# Fitting an antibody around a tryptophan and its helical neighbors

A tryptophan, with its broad, flat ring, is the landmark of this site on a bacterial DUF2591 domain-containing protein. Around it lie helices bearing both greasy and charged side chains.

Target: MNIEKSLKDIRIACKIADWFSIEQNVDYDFDISLGVLFAEGRMVFYNGNILEFTESITPDRIKYRYHYMTADCDLIFRYDNVPHHSEISTFPDHKHFPEKIIESNPVNIKEIIEEIIESLLAGST

Starting antibody Fv: VH: QVQLVQSGAEVKKPGASVKVSCKASGYIKNENWFGWFRQAPGQGLEWIGDIDLDNGETNYNEIFKGKATMTADTSTNTAYMELSSLRSEDTAVYYCSRKELLFRYAYWGQGTLVTVSS VL: DIQMTQRPDSLSASVGDRVTMSCKSSQSQGNPILLQIGLTWYQQKPGQPPKLLIYWAIVQGSGVPDRFSGSGSGTDFTFTISSLQPEDIATYYCQNLINNRVTFGQGTKVEIK

The predicted pose of the binder on its target:
């Protein structure tokens, strides 16, 4: 796993998210020689919606959770790769909605922020 | 994977019409907007317009209104662009492109050369 | 009408050089964030369709080498090749998309000395 790409994705994600957020708190720690990365963060967007996330990369695995919710903490969507939905053909990678779980490809924080920005722009009219 | 395959090269006389097709595979669920572009020999790119393959909605560049007509066939996932009243300055390579959400033309067809000569 | 002006029209540089080119929009009004999101850089080699390199002014497209980057905001944008390679011989176009209208710059042709 190339954690240099993941670091770049985090940095660009924070930069583009800043265009639409009123609050951003992101912490990450890494060791390139060991191939490890841990990131976590919270972003509040101008409409009050909130993203909370974690990423953990080690030489033997990648774990992530991206939880997007309303200001009242009602789920909008969540992406994670926690193995508890073995019936999904992209298991363990999946996306959660309030009433269902569907297949997804592996995702990163940049792609999640792009999805959020797309939804914010679609709703602004 | 997304692929765009365009119809073959055309040779036309002034005053004729031409219809270029663009067949897409690997559909992206969120949007199905396609753009049409042209590039005259040795020149830059010009945007002709966009079309939504799902419902036929169009946005034209003003300079191509009345010249270009974009249509779609949802059942075959194919976009069409017809040029009418061809003139020699319409000689160009015509491209279709798949529009991703938020302002990106990420996938391009191979281009269709249309030559207009007397 | 929005015009996109690229500078220079052409340039010649050696392998390994840092190359920059600019793109300026005639649109001086509007939301600066939307102007940035609407700004894309393409590479086009002779006989090929354009290839997307940079979108939203600063974000690299999938599979695009790290030497390609974009910067700028508002009406003034810069595209950079940090270390020019032989395969980078091409014409580079900026493109603006705002209010469902698409405008290209005239292109910057890059050659190797």
């Amino acid at each position: 796993m190339n954690i240099e790409k993941s670091l770049k994705d985090i940095r660009i994600a924070c930069k583009i998210a800043d265009w639409f957020s009123i609050e951003q708190n992101v912490d990450y720690d890494f060791d390139i020689s060991l191939g490890v990365l841990f990131a976590e963060g919270r972003m509040v967007f101008y409409n009050g919606n909130i993203l909370e996330f974690t990423e953990s990369i080690t030489p033997d695995r990648i774990k992530y959770r991206y939880h997007y919710m309303t200001a009242d903490c009602d789920l909008i969507f969540r992406y994670d790769n926690v193995p508890h939905h073995s019936e999904i053909s992209t298991f363990p990678d999946h996306k959660h909605f309030p009433e269902k779980i569907i297949e997804s490809n592996p995702v990163n924080i940049k792609e999640i922020i792009e999805e959020i920005i797309e939804s914010l722009l679609a709703g602004s009219t | 994977q997304v692929q765009l395959v365009q119809s073959g090269a055309e040779v036309k006389k002034p005053g004729a019409s031409v219809k270029v097709s663009c067949k897409a595979s690997g559909y992206i669920k969120n949007e199905n907007w396609f753009g049409w572009f042209r590039q005259a020999p040795g020149q830059g790119l010009e945007w002709i317009g966009d079309i939504d393959l799902d419902n036929g909605e169009t946005n034209y560049n003003e300079i191509f209104k009345g010249k270009a007509t974009m249509t779609a066939d949802t059942s075959t996932n194919t976009a069409y662009m017809e040029l009418s009243s061809l003139r020699s300055e319409d000689t160009a390579v015509y491209y279709c492109s798949r529009k991703e959400l938020l302002f990106r033309y990420a996938y391009w067809g191979q281009g269709t050369l249309v030559t207009v000569s007397s | 009408d929005i015009q996109m002006t690229q500078r220079p029209d052409s340039l010649s540089a050696s392998v390994g050089d840092r190359v920059t080119m600019s793109c300026k929009s005639s649109q001086s009004q509007g939301n600066p964030i939307l102007l940035q999101i609407g700004l894309t850089w393409y590479q086009q080699k002779p006989g090929q369709p354009p290839k997307l390199l940079i979108y939203w002014a600063i974000v690299q497209g999938s599979g695009v080498p790290d030497r390609f980057s974009g910067s700028g905001s508002g009406t003034d944008f810069t595209f950079t090749i940090s270390s020019l390679q032989p395969e980078d011989i091409a014409t580079y176009y900026c493109q603006n998309l705002i209010n469902n209208r698409v405008t290209f710059g005239q292109g910057t042709k890059v050659e190797i000395k």

All structures and binding outcomes here were estimated computationally and have not been measured. Numbering runs sequentially along each chain. Antibody residues are labeled heavy or light, and the rest belong to the target. Each variant was built on, and compared with, the best design so far, the incumbent.

## 1. Heavy L102R/light Q36K

Heavy L102, in CDR-H3, lay against E118 and L121, while light Q36, in CDR-L1, rested on W19. Engineered into the starting design, these mutations tightened predicted binding, making a new incumbent.

Heavy R102 reached A122, and light K36 stayed on W19. Heavy F103 also met L121, and light I58 met I16. Positive charge may suit a surface bearing E114 and E118, though neither mutation can be credited alone.

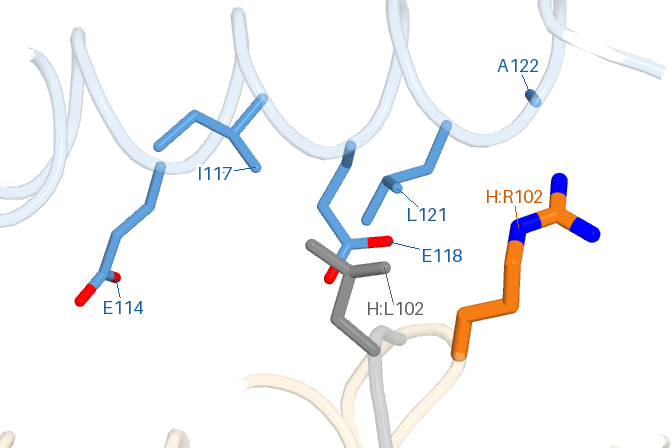
Heavy L102R near E118, L121 and A122, with the old side chain gray, the new one orange and target residues blue. Dashes in these pictures mark polar contacts in a single prediction; the description keeps to bonds found in a majority of the models.

## 2. Heavy F103V/light I58R

Heavy F103 touched L121, and light I58, in CDR-L2, nestled among I12, K15, I16 and W19. This variant was a far weaker predicted hit than the incumbent.

No reliable complex emerged. Valine may have been too short, or arginine unwelcome among hydrocarbons and a lysine.

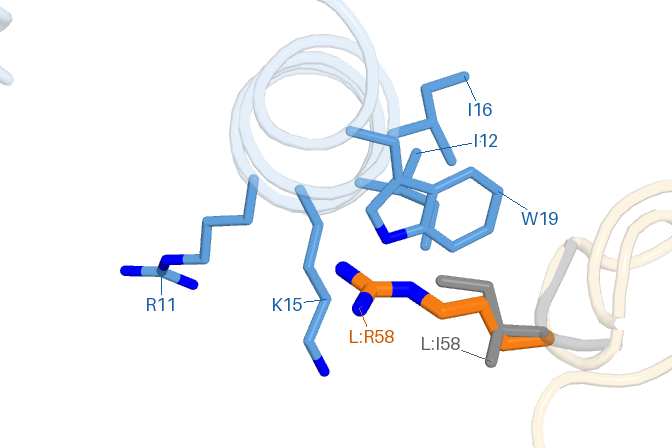
Light I58R laid onto the earlier pose, beside I12, K15, I16 and W19.

## 3. Heavy L101G

Heavy L101 leaned on E118. Carrying glycine there, the antibody was predicted to bind more strongly, and it became the incumbent.

Heavy G101 only grazed E118, but the backbone of heavy R102 gained a hydrogen bond to that glutamate. Glycine's small size and flexibility probably let the loop settle closer.

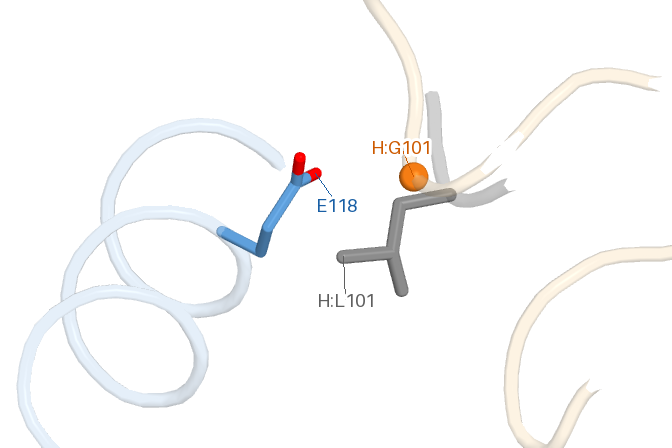
Heavy L101G beside E118.

## 4. Light I37V

Light I37 spanned W19, F20 and L121. The modeled complex suggested that valine left binding about the same, so the incumbent stayed.

Light V37 kept both aromatic partners but lost L121, while heavy R102 added packing against E118. Covering the rings may be this position's main job.

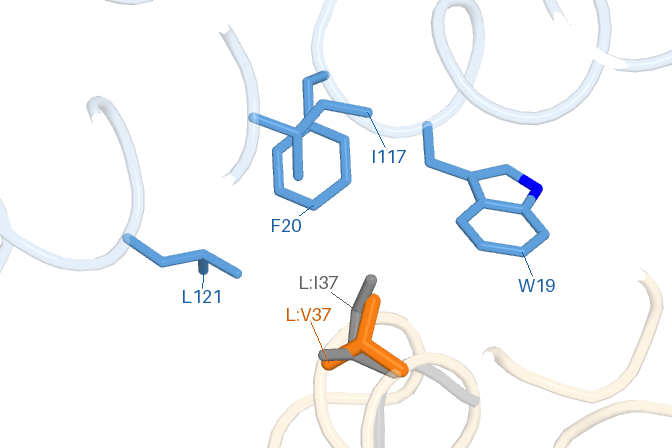
Light I37V among W19, F20 and L121.

## 5. Heavy K29G

Heavy K29, in CDR-H1, had no lasting contact with the target. The mutation preserved predicted binding and was not carried forward.

Glycine made no steady contact either, as expected for a peripheral position. Light V59 slipped off K110 at no evident net cost.

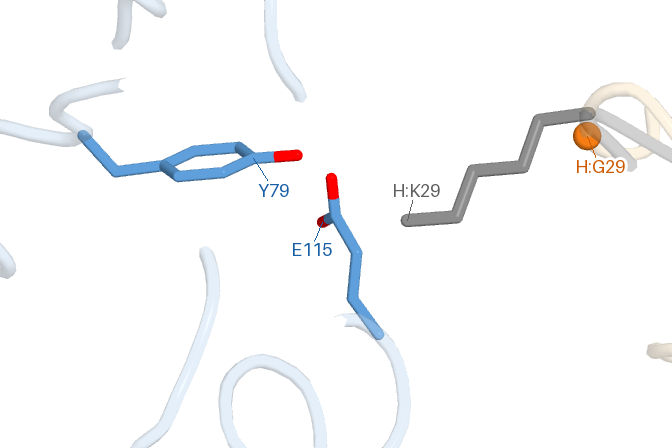
Heavy K29G with Y79 and E115.

## 6. Light Y55R/I58M

Light Y55, a framework residue, lay against E114 and hydrogen-bonded to it. Light I58 occupied the patch between I12 and W19. The double mutant was a much weaker hit than the incumbent in the predictions.

It could not be placed with confidence. Arginine could in principle pair with E114, and methionine is hydrophobic, so the shape of one or both original residues probably mattered.

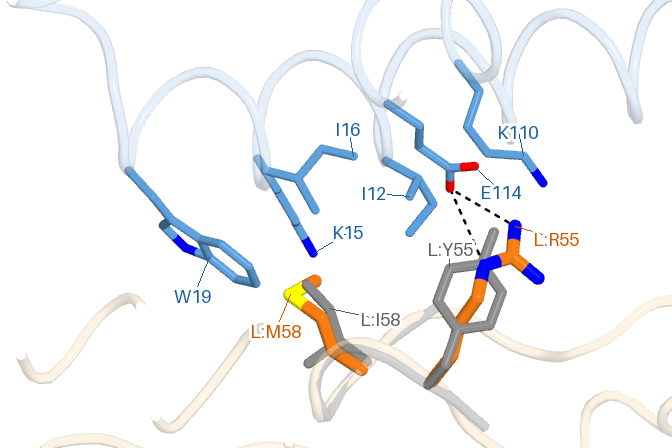
Light Y55R/I58M near I12, I16, W19 and E114.

## 7. Heavy G101E/F103I

Heavy G101 skimmed E118, and heavy F103 covered E118 and L121. Carrying both mutations, the antibody was predicted to bind more weakly than the incumbent.

Heavy E101 hardly reached E118, and heavy I103 lost steady contact. Heavy R102 left A122 and took over the E114 salt bridge from heavy R104, while light W56 came off W19. An acid near E118, the missing ring, or both may have displaced the loop.

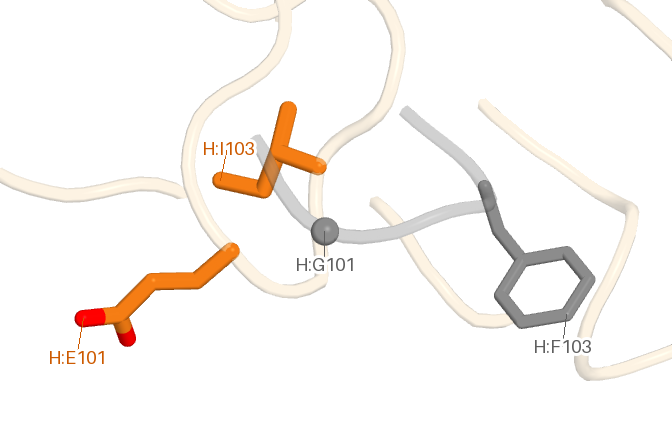
Heavy G101E/F103I, with the old binder laid onto the new pose and no target residue close enough to draw.

## 8. Heavy R102H/light W56L

Heavy R102 held E118 through hydrogen bonds and a salt bridge, and touched A122. Light W56 lay across I16, W19, E114 and I117. The model suggested that this pair loosened binding greatly.

Histidine still hydrogen-bonded to E118, but without the salt bridge. Light L56 merely brushed I16, W19 and E114. Light I37 lost W19, and light V59 lost K110. Both the lost charge and the smaller side chain could have contributed.

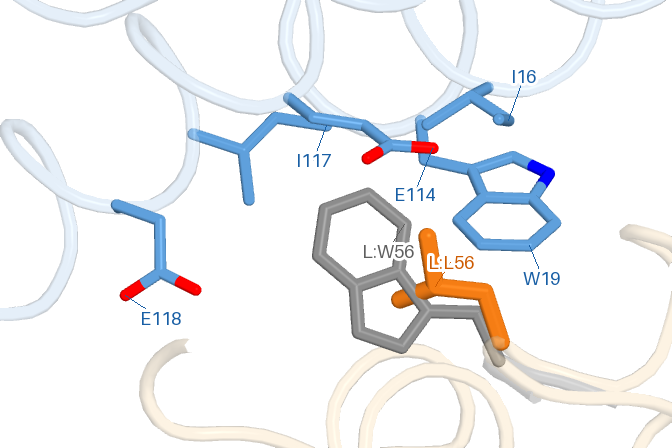
Light W56L facing I16, W19, E114 and I117.

## 9. Light W56V

Light W56, which bridged the W19 and E114 helices, was now changed alone. Engineered into the incumbent, valine sharply loosened predicted binding.

No trustworthy pose remained. Like leucine, valine is hydrophobic but probably too small to replace an indole ring here.

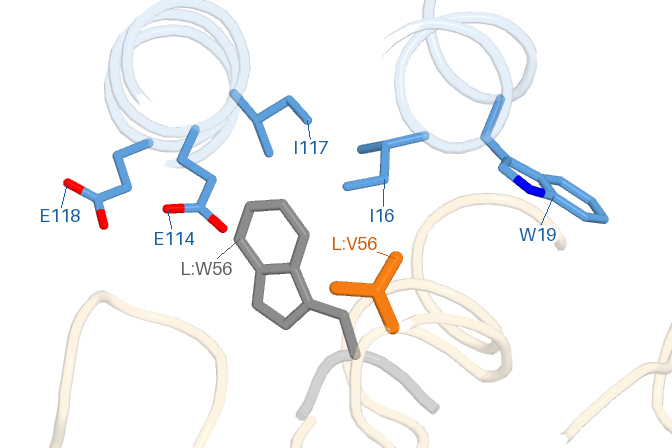
Light W56V facing I16, W19, E114 and I117.

## 10. Light L34W

Light L34 made only glancing contact with L121. The tryptophan variant was a weaker predicted hit than the incumbent.

Light W34 did pack against L121, so the contacts do not explain the decline. Added contact need not mean a better design.

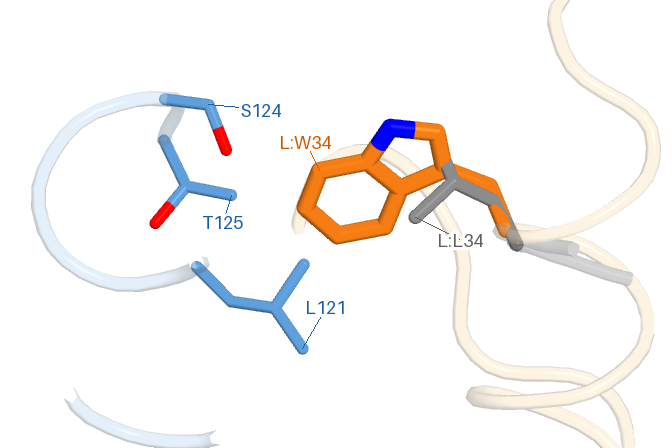
Light L34W near L121, S124 and T125.

## 11. Heavy G101F/R102H

Heavy G101 sat just within reach of E118, which heavy R102 gripped. Carrying this pair, the antibody was expected to bind more weakly than the incumbent.

Heavy F101 pressed against E118, while heavy H102 scarcely touched it. As with leucine, bulk at heavy 101 may have obstructed its neighbor's hydrogen bonding, though histidine also gave up a dependable positive charge.

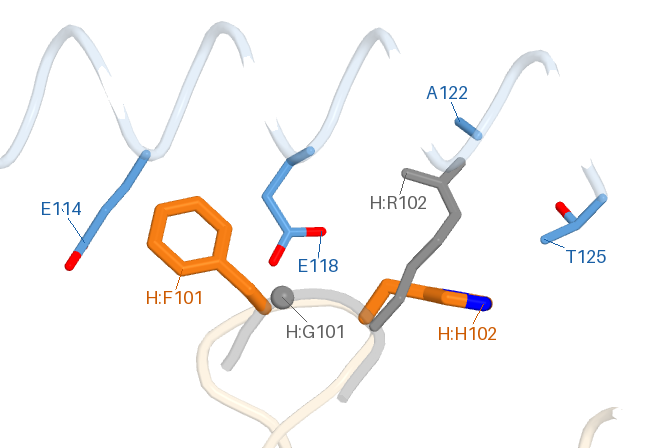
Heavy G101F/R102H near E114, E118 and A122.

## 12. Light I33P

Light I33 rested on W19 and F20. The modeled complex suggested no real change in binding with proline, and the incumbent stood.

Proline kept both contacts. Light W56 lost W19, but light L34 settled on L121, heavy R102 packed against E118, and heavy K29 hydrogen-bonded to Y79. These shifts may have balanced out.

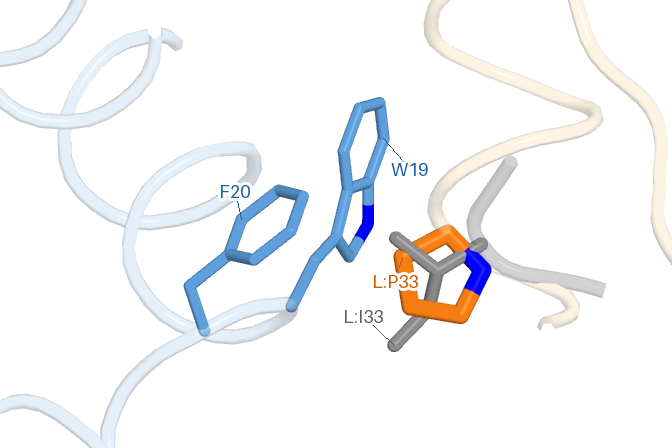
Light I33P against W19 and F20.

## 13. Light I33G

This mutation removed the same isoleucine's side chain from W19 and F20 altogether. Predicted binding was preserved, again without displacing the incumbent.

Glycine barely met the rings, and light W56 lost W19. Light L34 and heavy R102 gained packing as before, and light N100 hydrogen-bonded to the T125 backbone. The side chain at light 33 appeared dispensable, perhaps because other contacts compensated.

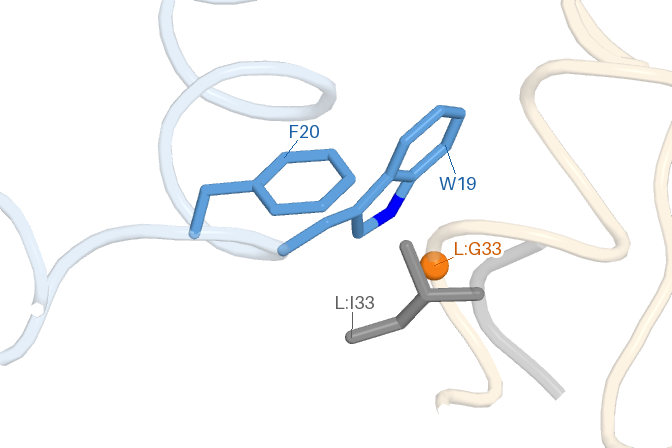
Light I33G beside W19 and F20.

## 14. Light I33L/I37K

Both isoleucines covered W19 and F20, with light I37 also reaching L121. This variant was a far weaker computed hit than the incumbent.

It had no convincing binding pose. Since light 33 tolerated more drastic changes, the likelier cause was lysine's charge in a greasy patch, though that mutation was not isolated.

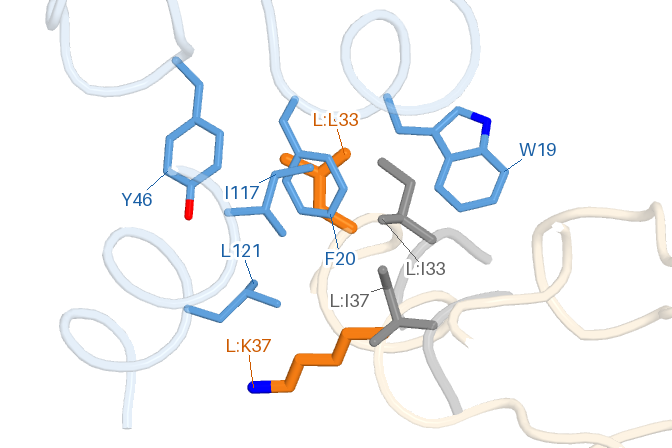
Light I33L/I37K near W19, F20 and L121.

## 15. Heavy R104I/light L34W

Heavy R104 formed a salt bridge with E114, and light L34 grazed L121. Carrying both mutations, the antibody was a weaker predicted binder than the incumbent.

Heavy I104 had no steady partner, light W34 lay on L121 and S124, and light W56 lost W19. Light L34W had already hurt alone, so the salt bridge's worth remained unclear.

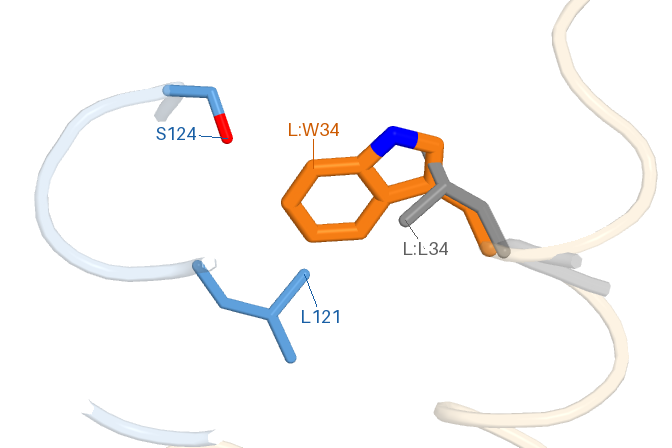
Light L34W beside L121 and S124.

## 16. Light V59Q

Light V59 sat against I12 and K110. The model suggested that glutamine loosened binding dramatically.

No dependable complex was found. A longer, polar side chain probably fitted poorly against I12 and the hydrocarbon stem of K110.

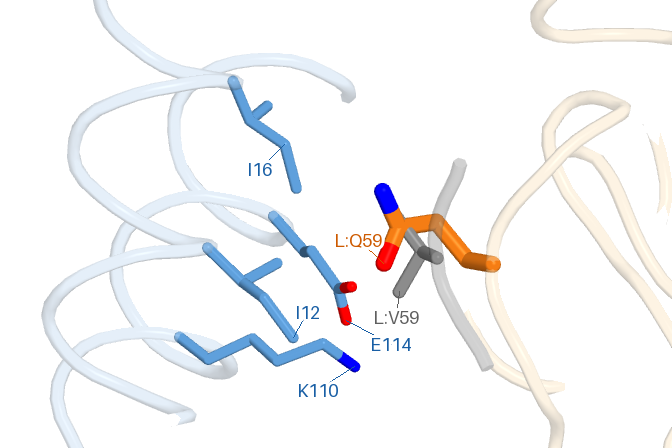
Light V59Q near I12 and K110.

## 17. Heavy R102D/light Y55F

Heavy R102 was paired with E118, and light Y55 with E114. Engineered into the incumbent, these mutations greatly loosened predicted binding.

The pose became uncertain. Aspartate would repel E118, and phenylalanine lacks the hydroxyl to bond with E114. Either could have been responsible.

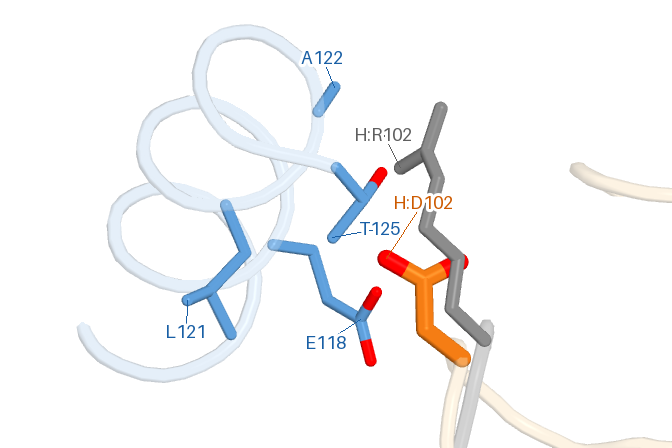
Heavy R102D laid onto the earlier pose, near E118, L121 and A122.

## What the predictions favor

The best design was variant 3, combining heavy L101G/L102R with light Q36K. It had a confidently modeled interface and far stronger predicted binding than the start.

Final design: VH: QVQLVQSGAEVKKPGASVKVSCKASGYIKNENWFGWFRQAPGQGLEWIGDIDLDNGETNYNEIFKGKATMTADTSTNTAYMELSSLRSEDTAVYYCSRKEGRFRYAYWGQGTLVTVSS VL: DIQMTQRPDSLSASVGDRVTMSCKSSQSQGNPILLKIGLTWYQQKPGQPPKLLIYWAIVQGSGVPDRFSGSGSGTDFTFTISSLQPEDIATYYCQNLINNRVTFGQGTKVEIK

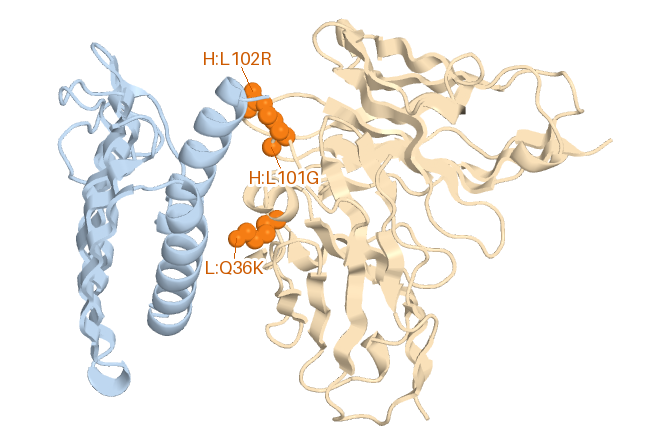
The final complex, with the target pale blue, the antibody pale orange and side chains that differ from the start as orange spheres.

Around W19, the predictions favor a close hydrophobic fit from the light chain: tryptophan at 56, valine at 59, isoleucine at 58, and isoleucine or valine at 37. Light 33 is forgiving. Light K36 also rests on W19, and light D66 pairs with K8.

Along the acidic helix, they favor heavy R102 at E118, with glycine at heavy 101 giving it room and heavy F103 covering L121. Heavy R104 and light Y55 engage E114. Support for these last three residues, and for light I58, comes only from contacts and combined mutations.

The clearest things to avoid are a small replacement for light W56, glutamine at light 59 and tryptophan at light 34. More tentatively, the predictions discourage charge at light 37 or 58, bulk at heavy 101, and acids facing E118.